The target is a DsrE family protein from Nitrospira sp.

Target sequence: MHLNASDEKVQRGTLNNIKHLYQELGPQNLTVELVVHGAGLPLLTKRGTTFADELTDLKRTYGVNYTACSNTMKTMQVTREDLISEVGDTVPAMVRLMERQEQGWVYIKP

Starting minibinder: SMSDFLEDFSSNPGGNVVILILAKNPKVREPFTEFARALREYYRQNGGDPDEEDIELMWAELYEAFREVLREE

Computed backbone of the complex, before any changes:
Amino acid sequence: MHLNASDEKVQRGTLNNIKHLYQELGPQNLTVELVVHGAGLPLLTKRGTTFADELTDLKRTYGVNYTACSNTMKTMQVTREDLISEVGDTVPAMVRLMERQEQGWVYIKP
Amino acid sequence: SMSDFLEDFSSNPGGNVVILILAKNPKVREPFTEFARALREYYRQNGGDPDEEDIELMWAELYEAFREVLREE
Repeated sequence: MHLNASDEKVQRGTLNNIKHLYQELGPQNLTVELVVHGAGLPLLTKRGTTFADELTDLKRTYGVNYTACSNTMKTMQVTREDLISEVGDTVPAMVRLMERQEQGWVYIKP
Repeated sequence: SMSDFLEDFSSNPGGNVVILILAKNPKVREPFTEFARALREYYRQNGGDPDEEDIELMWAELYEAFREVLREE
């Protein structure tokens, strides 16, 4: 049993859905921020990610924002330098999710 | 609501990613809001055994809702 394989399926589906949202609506109709926490943090690390090209493309093409959970970074001893350059903020995931909901953002937890 | 969000986060902590969406076009805001609510309810009812085909169908319905509200005629 490989937990990494299960996580990669969810992450693949999430990136595909973000891509499809932008394909259906166009960047003038939505803004997307992807918040990654817990065991998912390797998605945003240089050494752990299997989706580096996809993450770069989504940001370059559509301006998708990536946020890494700073509490998870402390727990896993991941520094900012370990993250891919496309990551913007590093903040506690719960704080960011609460802030965005108060700012009128909708959240989807796949 | 803050209360609903905290309950969702606590009841589904296994998720490792969260998609945050700001609907810049007001026409698509309600479809997004209803989709998000429906998806959260689906996972609360089926979190131990979610059916990927059901999830894919929910996304497809969202895309159809967008086409309906954005029709250029």

All structures and outcomes here are predictions, with no measured affinities behind them.

What does Asn12His + Phe32Lys do? The binder's loop residue Asn12 hydrogen-bonds to target Lys109, and Phe32, in helix 2, rests against target Leu21 and Leu25.

Result: The modelled interface deteriorates sharply, leaving no reliable pose. Burying a charge among leucines is a plausible cause, though either swap could be responsible. The starting design remains the running best.

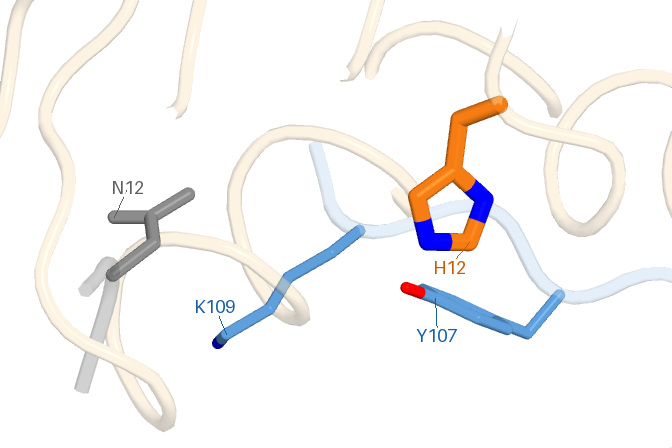
Asn12His (old side chain gray, new orange), overlaid on the earlier pose near target Tyr107 and Lys109 (blue). The close-ups each come from a single predicted structure, whose polar contacts are dashed; the text goes by what most predictions agree on, which may be fewer bonds.

How does Phe9Leu + Leu20Tyr fare? Phe9, in helix 1, touches target His37, Met94 and Leu97. Leu20, on the binder's strand, lies against target Val35, Leu97, Trp105 and Tyr107.

Result: No dependable pose emerges, and the modelled interface deteriorates severely. Leucine may underfill one site, or tyrosine crowd the other.

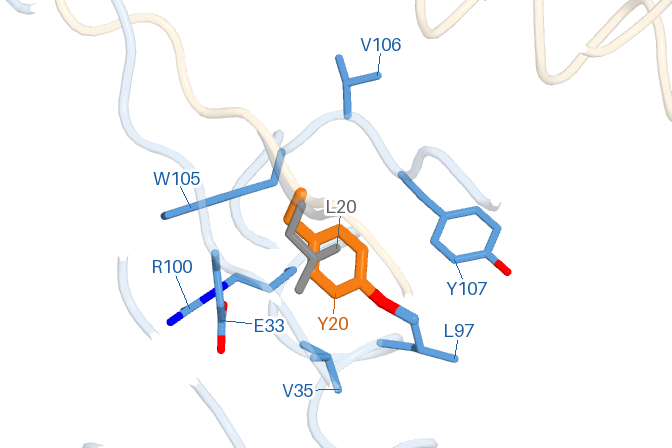
Leu20Tyr near target Val35, Leu97, Trp105 and Tyr107.

What about Ile19Glu? This strand residue pairs its backbone with target Ile108 and nestles against target Thr14 and Ile18.

Result: The modelled interface deteriorates drastically, and the binder cannot be placed with confidence. These largely nonpolar surroundings probably cannot compensate for stripping water from a carboxylate.

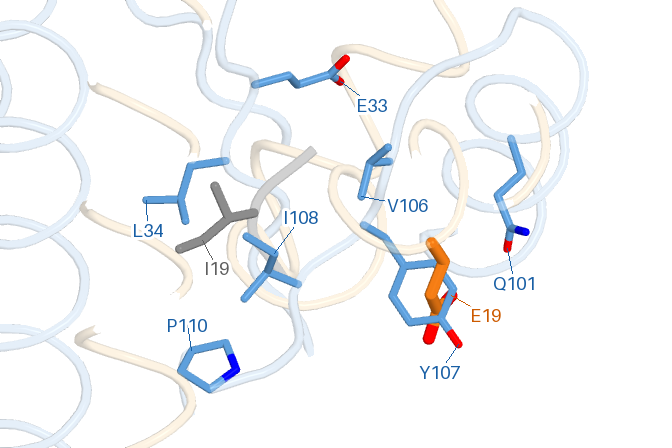
Ile19Glu, overlaid on the earlier pose near target Tyr107, Ile108 and Pro110.

What comes of Ile21Thr + Leu70Ile? The strand's Ile21 touches target Leu30 and Ile108, while Leu70, in helix 3, only grazes target Leu25.

Result: The modelled interface deteriorates steeply. Ile70 settles against target Leu25, but Thr21 trades its old side-chain partners for target Val32. A hydroxyl may be unwelcome in this greasy spot.

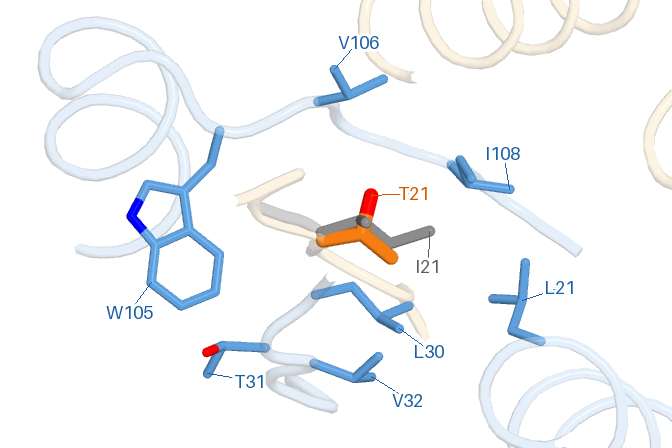
Ile21Thr near target Leu30, Val32 and Ile108.

How does Ile21Phe + Leu39Gln compare? Ile21 again starts against target Leu30 and Ile108, and Leu39, in helix 2, brushes the latter.

Result: The modelled interface deteriorates. Phe21 reaches target Val32 but leaves Leu30, and Gln39 hydrogen-bonds to the target's Lys109 backbone. The ring may be too bulky, or glutamine too polar.

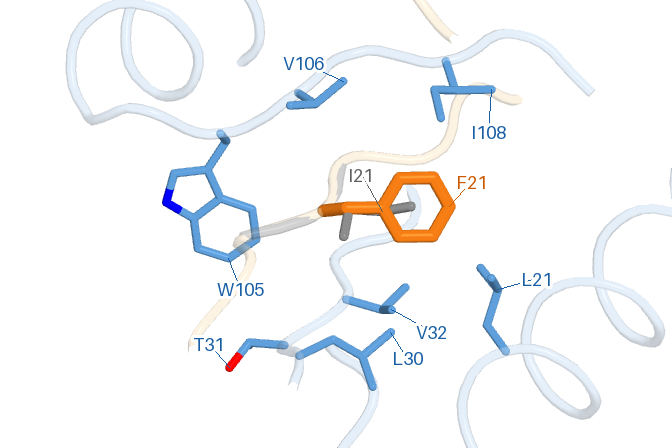
Ile21Phe near target Leu30, Val32 and Ile108.

What follows from Phe66Val + Leu70Gln? In helix 3, Phe66 covers target Leu21 and Leu25, while Leu70 skims Leu25.

Result: The modelled interface deteriorates. Val66 no longer reaches target Leu21, and Gln70 makes only glancing contact, so the leucine patch is probably less well covered.

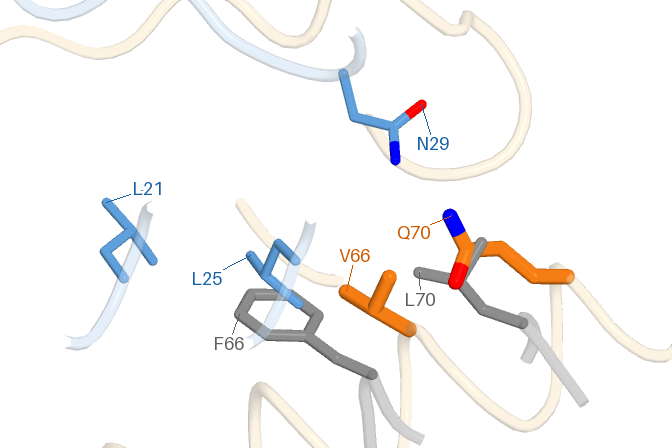
Phe66Val + Leu70Gln near target Leu21, Leu25 and Asn29.

What does Leu62Pro change? Leu62 sits in helix 3, just within reach of target Leu21.

Result: With Pro62, the modelled interface deteriorates. It has no stable target contact, and the binder's Lys24 and Asn25 lose hydrogen bonds to the target. Leucine may support the binder's fold, which a helix-breaking proline would disturb.

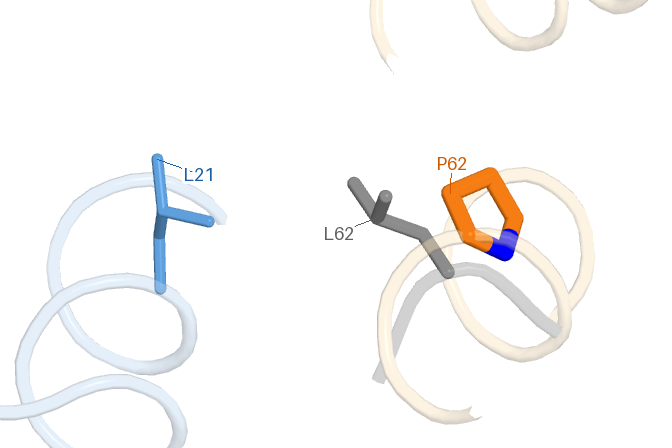
Leu62Pro near target Leu21.

How about Lys24Leu + Arg67His? Lys24, in the loop after the strand, hydrogen-bonds to the backbones of target Pro27 and Asn29. Arg67, in helix 3, forms a salt bridge with target Glu24.

Result: The modelled interface holds about steady, and the pair is not kept. Leu24 retains the backbone bond to target Asn29, and His67 hydrogen-bonds to target Glu24, suggesting that neither positive charge is essential.

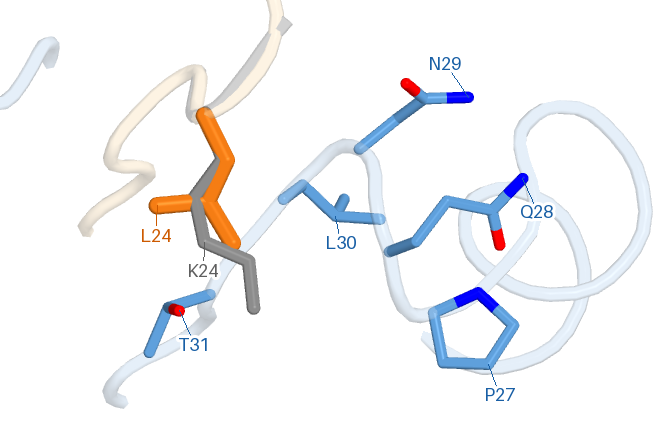
Lys24Leu near target Pro27, Gln28, Asn29 and Leu30.

Where does Asp8Glu + Lys24Arg lead? Asp8, in helix 1, hydrogen-bonds to target Tyr107, and Lys24 lies along target residues Pro27 to Leu30.

Result: Little changes in the modelled interface, so the running best stands. Glu8 preserves the tyrosine bond, while Arg24 keeps the backbone pairing and adds a bond to target Thr31. Both swaps conserve charge, which may explain the tolerance.

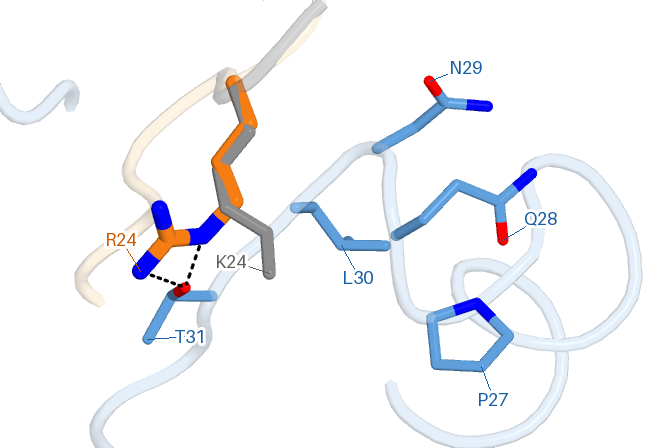
Lys24Arg near target Asn29, Leu30 and Thr31.

What happens with Asn16Asp + Ile21Arg? Asn16, just before the strand, pairs its backbone with target His37. Ile21 sits against target Leu30 and Ile108.

Result: The modelled interface deteriorates heavily. Asp16 loses its pairing, and Arg21 bonds to the backbone of target Thr31 instead of Val106. The strand appears to slip, perhaps to keep a new charge out of nonpolar surroundings.

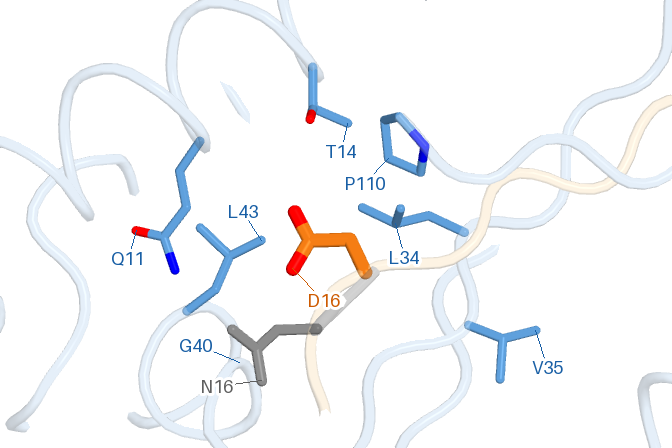
Asn16Asp near target Gln11, Val35, Gly40 and Leu43.

What is the effect of Val18Pro? This strand residue pairs with target Val35 and touches target Leu97, Tyr107 and Lys109.

Result: The modelled interface is essentially unchanged, and valine stays. Pro18 keeps the Val35 bond and most of the packing. Proline has no backbone NH, so this position presumably needs only its carbonyl for pairing.

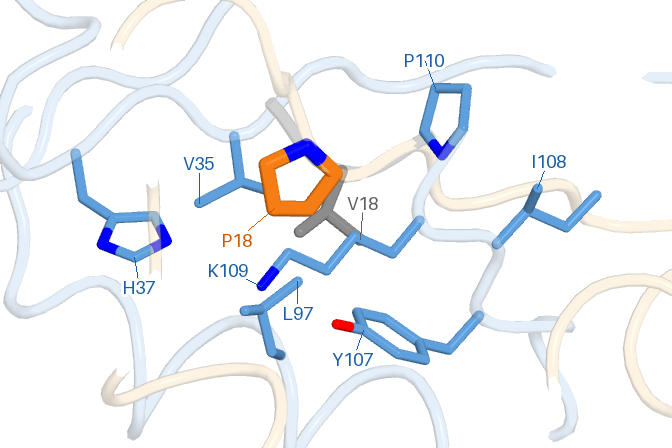
Val18Pro near target Val35, His37, Leu97 and Tyr107.

How does Ile21Val + Tyr63Phe turn out? Ile21 contacts target Leu30 and Ile108, and Tyr63, in helix 3, lies over target His20, Leu21 and Glu24.

Result: The modelled interface improves, making this candidate the running best. Val21 keeps target Leu30, Phe63 keeps the tyrosine's partners, and the binder's Phe32 now reaches target Ile108. Valine matches threonine's shape without the hydroxyl, so a compact hydrocarbon may suit position 21, although Phe63 could equally deserve the credit.

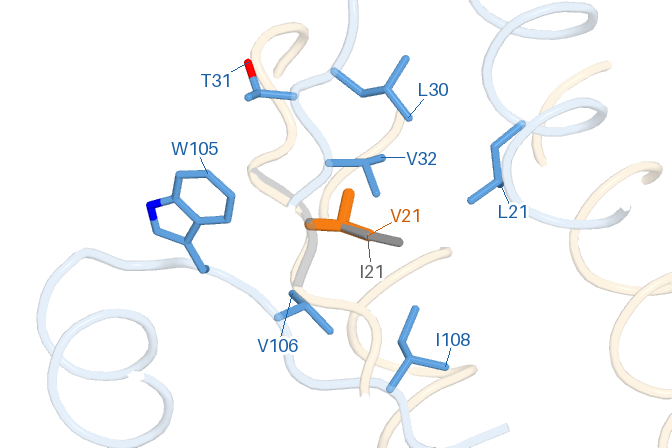
Ile21Val near target Leu30, Val106 and Ile108.

What does Leu62Met bring? The helix 3 leucine has only marginal contact with target Leu21.

Result: The modelled interface deteriorates. Met62 is just as peripheral, and the binder's Phe66 loses touch with target Glu24. The contacts explain little, but as with proline, the cost may lie within the binder.

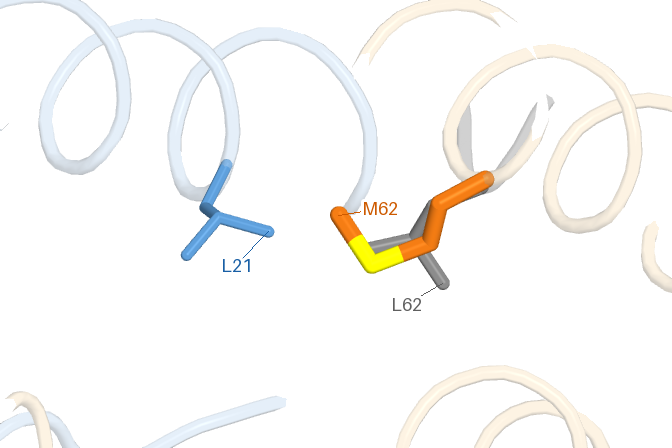
Leu62Met near target Leu21.

What about Phe5Leu + Phe9Gln? These helix 1 rings share target Met94 and Leu97, with Phe5 also reaching target Met98, Gln101 and Tyr107.

Result: Here the modelled interface deteriorates. Leu5 retains only target Leu97 and Tyr107, and Gln9 only target His37. Uncovering the target's methionines is a likely cost.

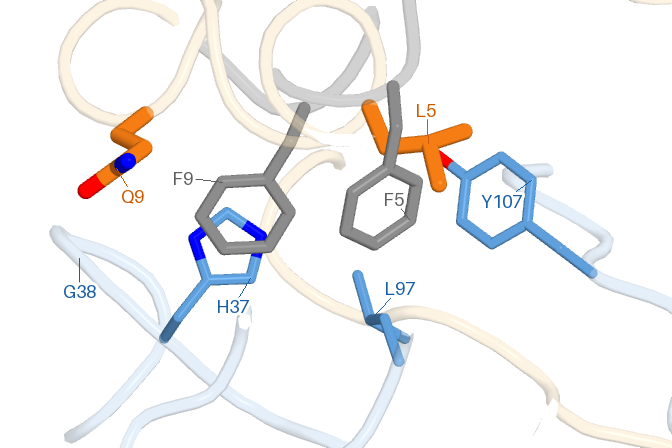
Phe5Leu + Phe9Gln near target His37, Leu97 and Tyr107, with the old binder overlaid on the new pose.

How does Leu22Pro + Lys24Pro play out? Leu22, on the strand, pairs with target Thr31 and touches target Trp105. Lys24 pairs with target Asn29.

Result: The modelled interface deteriorates dramatically, with no trustworthy pose. Unlike position 18, these positions may need a backbone NH or a geometry that proline forbids.

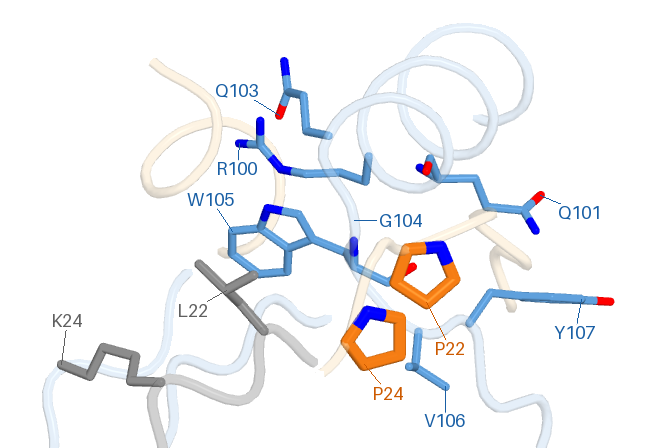
Leu22Pro + Lys24Pro, overlaid on the earlier pose near target Gly104, Trp105 and Val106.

What does Phe5Met do? The helix 1 ring touches target Met94, Leu97, Met98, Gln101 and Tyr107.

Result: The modelled interface improves, and Met5 joins the running best. It gives up target Met94, but the binder's Phe9 gains a backbone hydrogen bond to target Tyr107 and packing against target Lys109. A slimmer side chain may let the helix settle better, provided Phe9 remains.

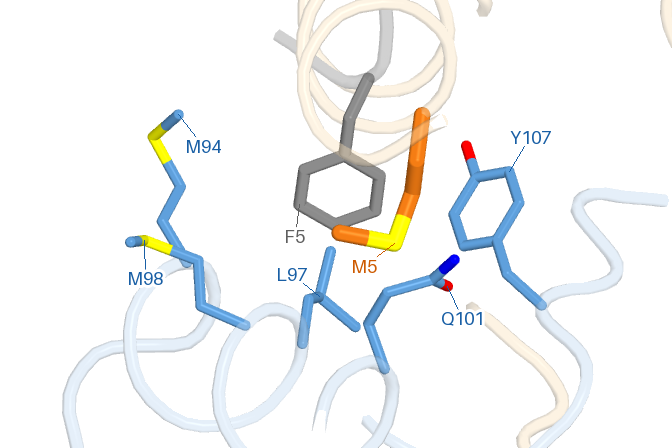
Phe5Met near target Leu97, Met98, Gln101 and Tyr107.

What comes of Phe9Leu + Asn16Pro? Phe9 now spans target His37, Met94, Leu97, Tyr107 and Lys109. Asn16 hydrogen-bonds to target Asp7 and pairs with target His37.

Result: The modelled interface deteriorates. Leu9 loses His37 and Tyr107, while Pro16 keeps the backbone pairing but drops the Asp7 bond. Either loss could matter.

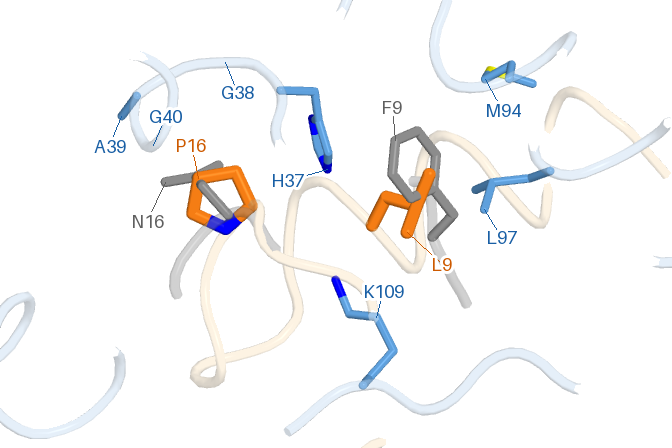
Phe9Leu + Asn16Pro near target His37, Gly38, Met94 and Leu97.

How does Met5Ile + Glu52Arg fare? Met5 touches target Leu97, Met98, Gln101 and Tyr107. Glu52, in helix 3, forms a salt bridge with target Lys9.

Result: The modelled interface improves, and both swaps are kept. Ile5 touches only target Gln101 and Tyr107, but the binder's Asp8 gains a salt bridge to target Lys109. Arg52 trades its bridge for packing on target Val10 and a hydrogen bond to target Pro110, the chain's last residue. Arginine may suit that terminus, though neither swap is tested alone.

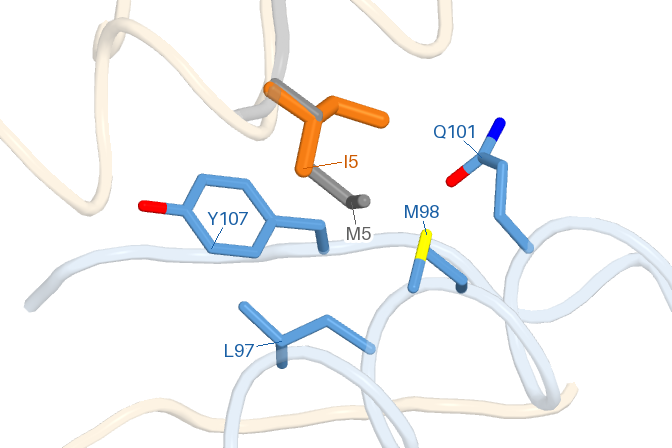
Met5Ile near target Leu97, Met98, Gln101 and Tyr107.

The best design overall carries Phe5Ile + Ile21Val + Glu52Arg + Tyr63Phe, and its modelled interface is confidently predicted and greatly improved over the start.

Final sequence: SMSDILEDFSSNPGGNVVILVLAKNPKVREPFTEFARALREYYRQNGGDPDREDIELMWAELFEAFREVLREE

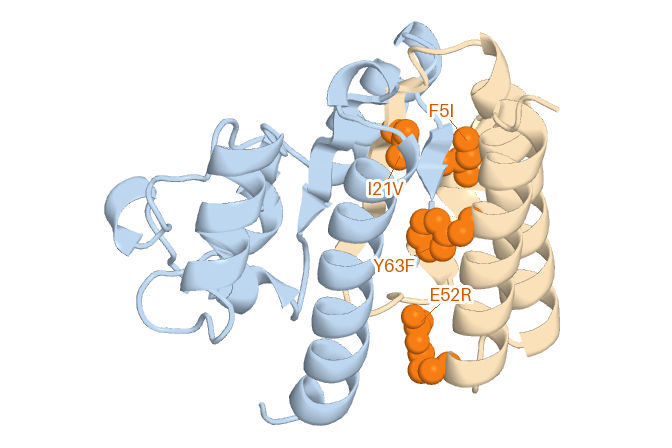
The final complex, with the target pale blue, the binder pale orange and side chains that differ from the start as orange spheres.

The predictions favor a binder whose strand pairs with the target's Thr31 to His37 stretch on one side and Val106 and Ile108 on the other. That strand needs nonpolar side chains: isoleucine at 19, probably leucine at 20, and a compact valine or isoleucine at 21.

Around it, the preferred designs keep aromatic rings at binder positions 32, 63 and 66 over the target's Leu21 and Leu25 patch, with Leu62 alongside. In helix 1, they keep Phe9 against target Met94 and Leu97, with methionine or isoleucine at 5. Polar contacts finish the rim: an acid at binder position 8 for target Tyr107 and Lys109, Asn16 near target Asp7, and possibly Arg52 for target Pro110. Binder positions 24 and 67 look more forgiving.

The predictions argue against charge at binder position 19 and, less certainly because those swaps came in pairs, at 21 and 32. They also disfavor shrinking Phe9 or Phe66, and placing proline at 62 or at 22 and 24 together, although position 18 accepts it.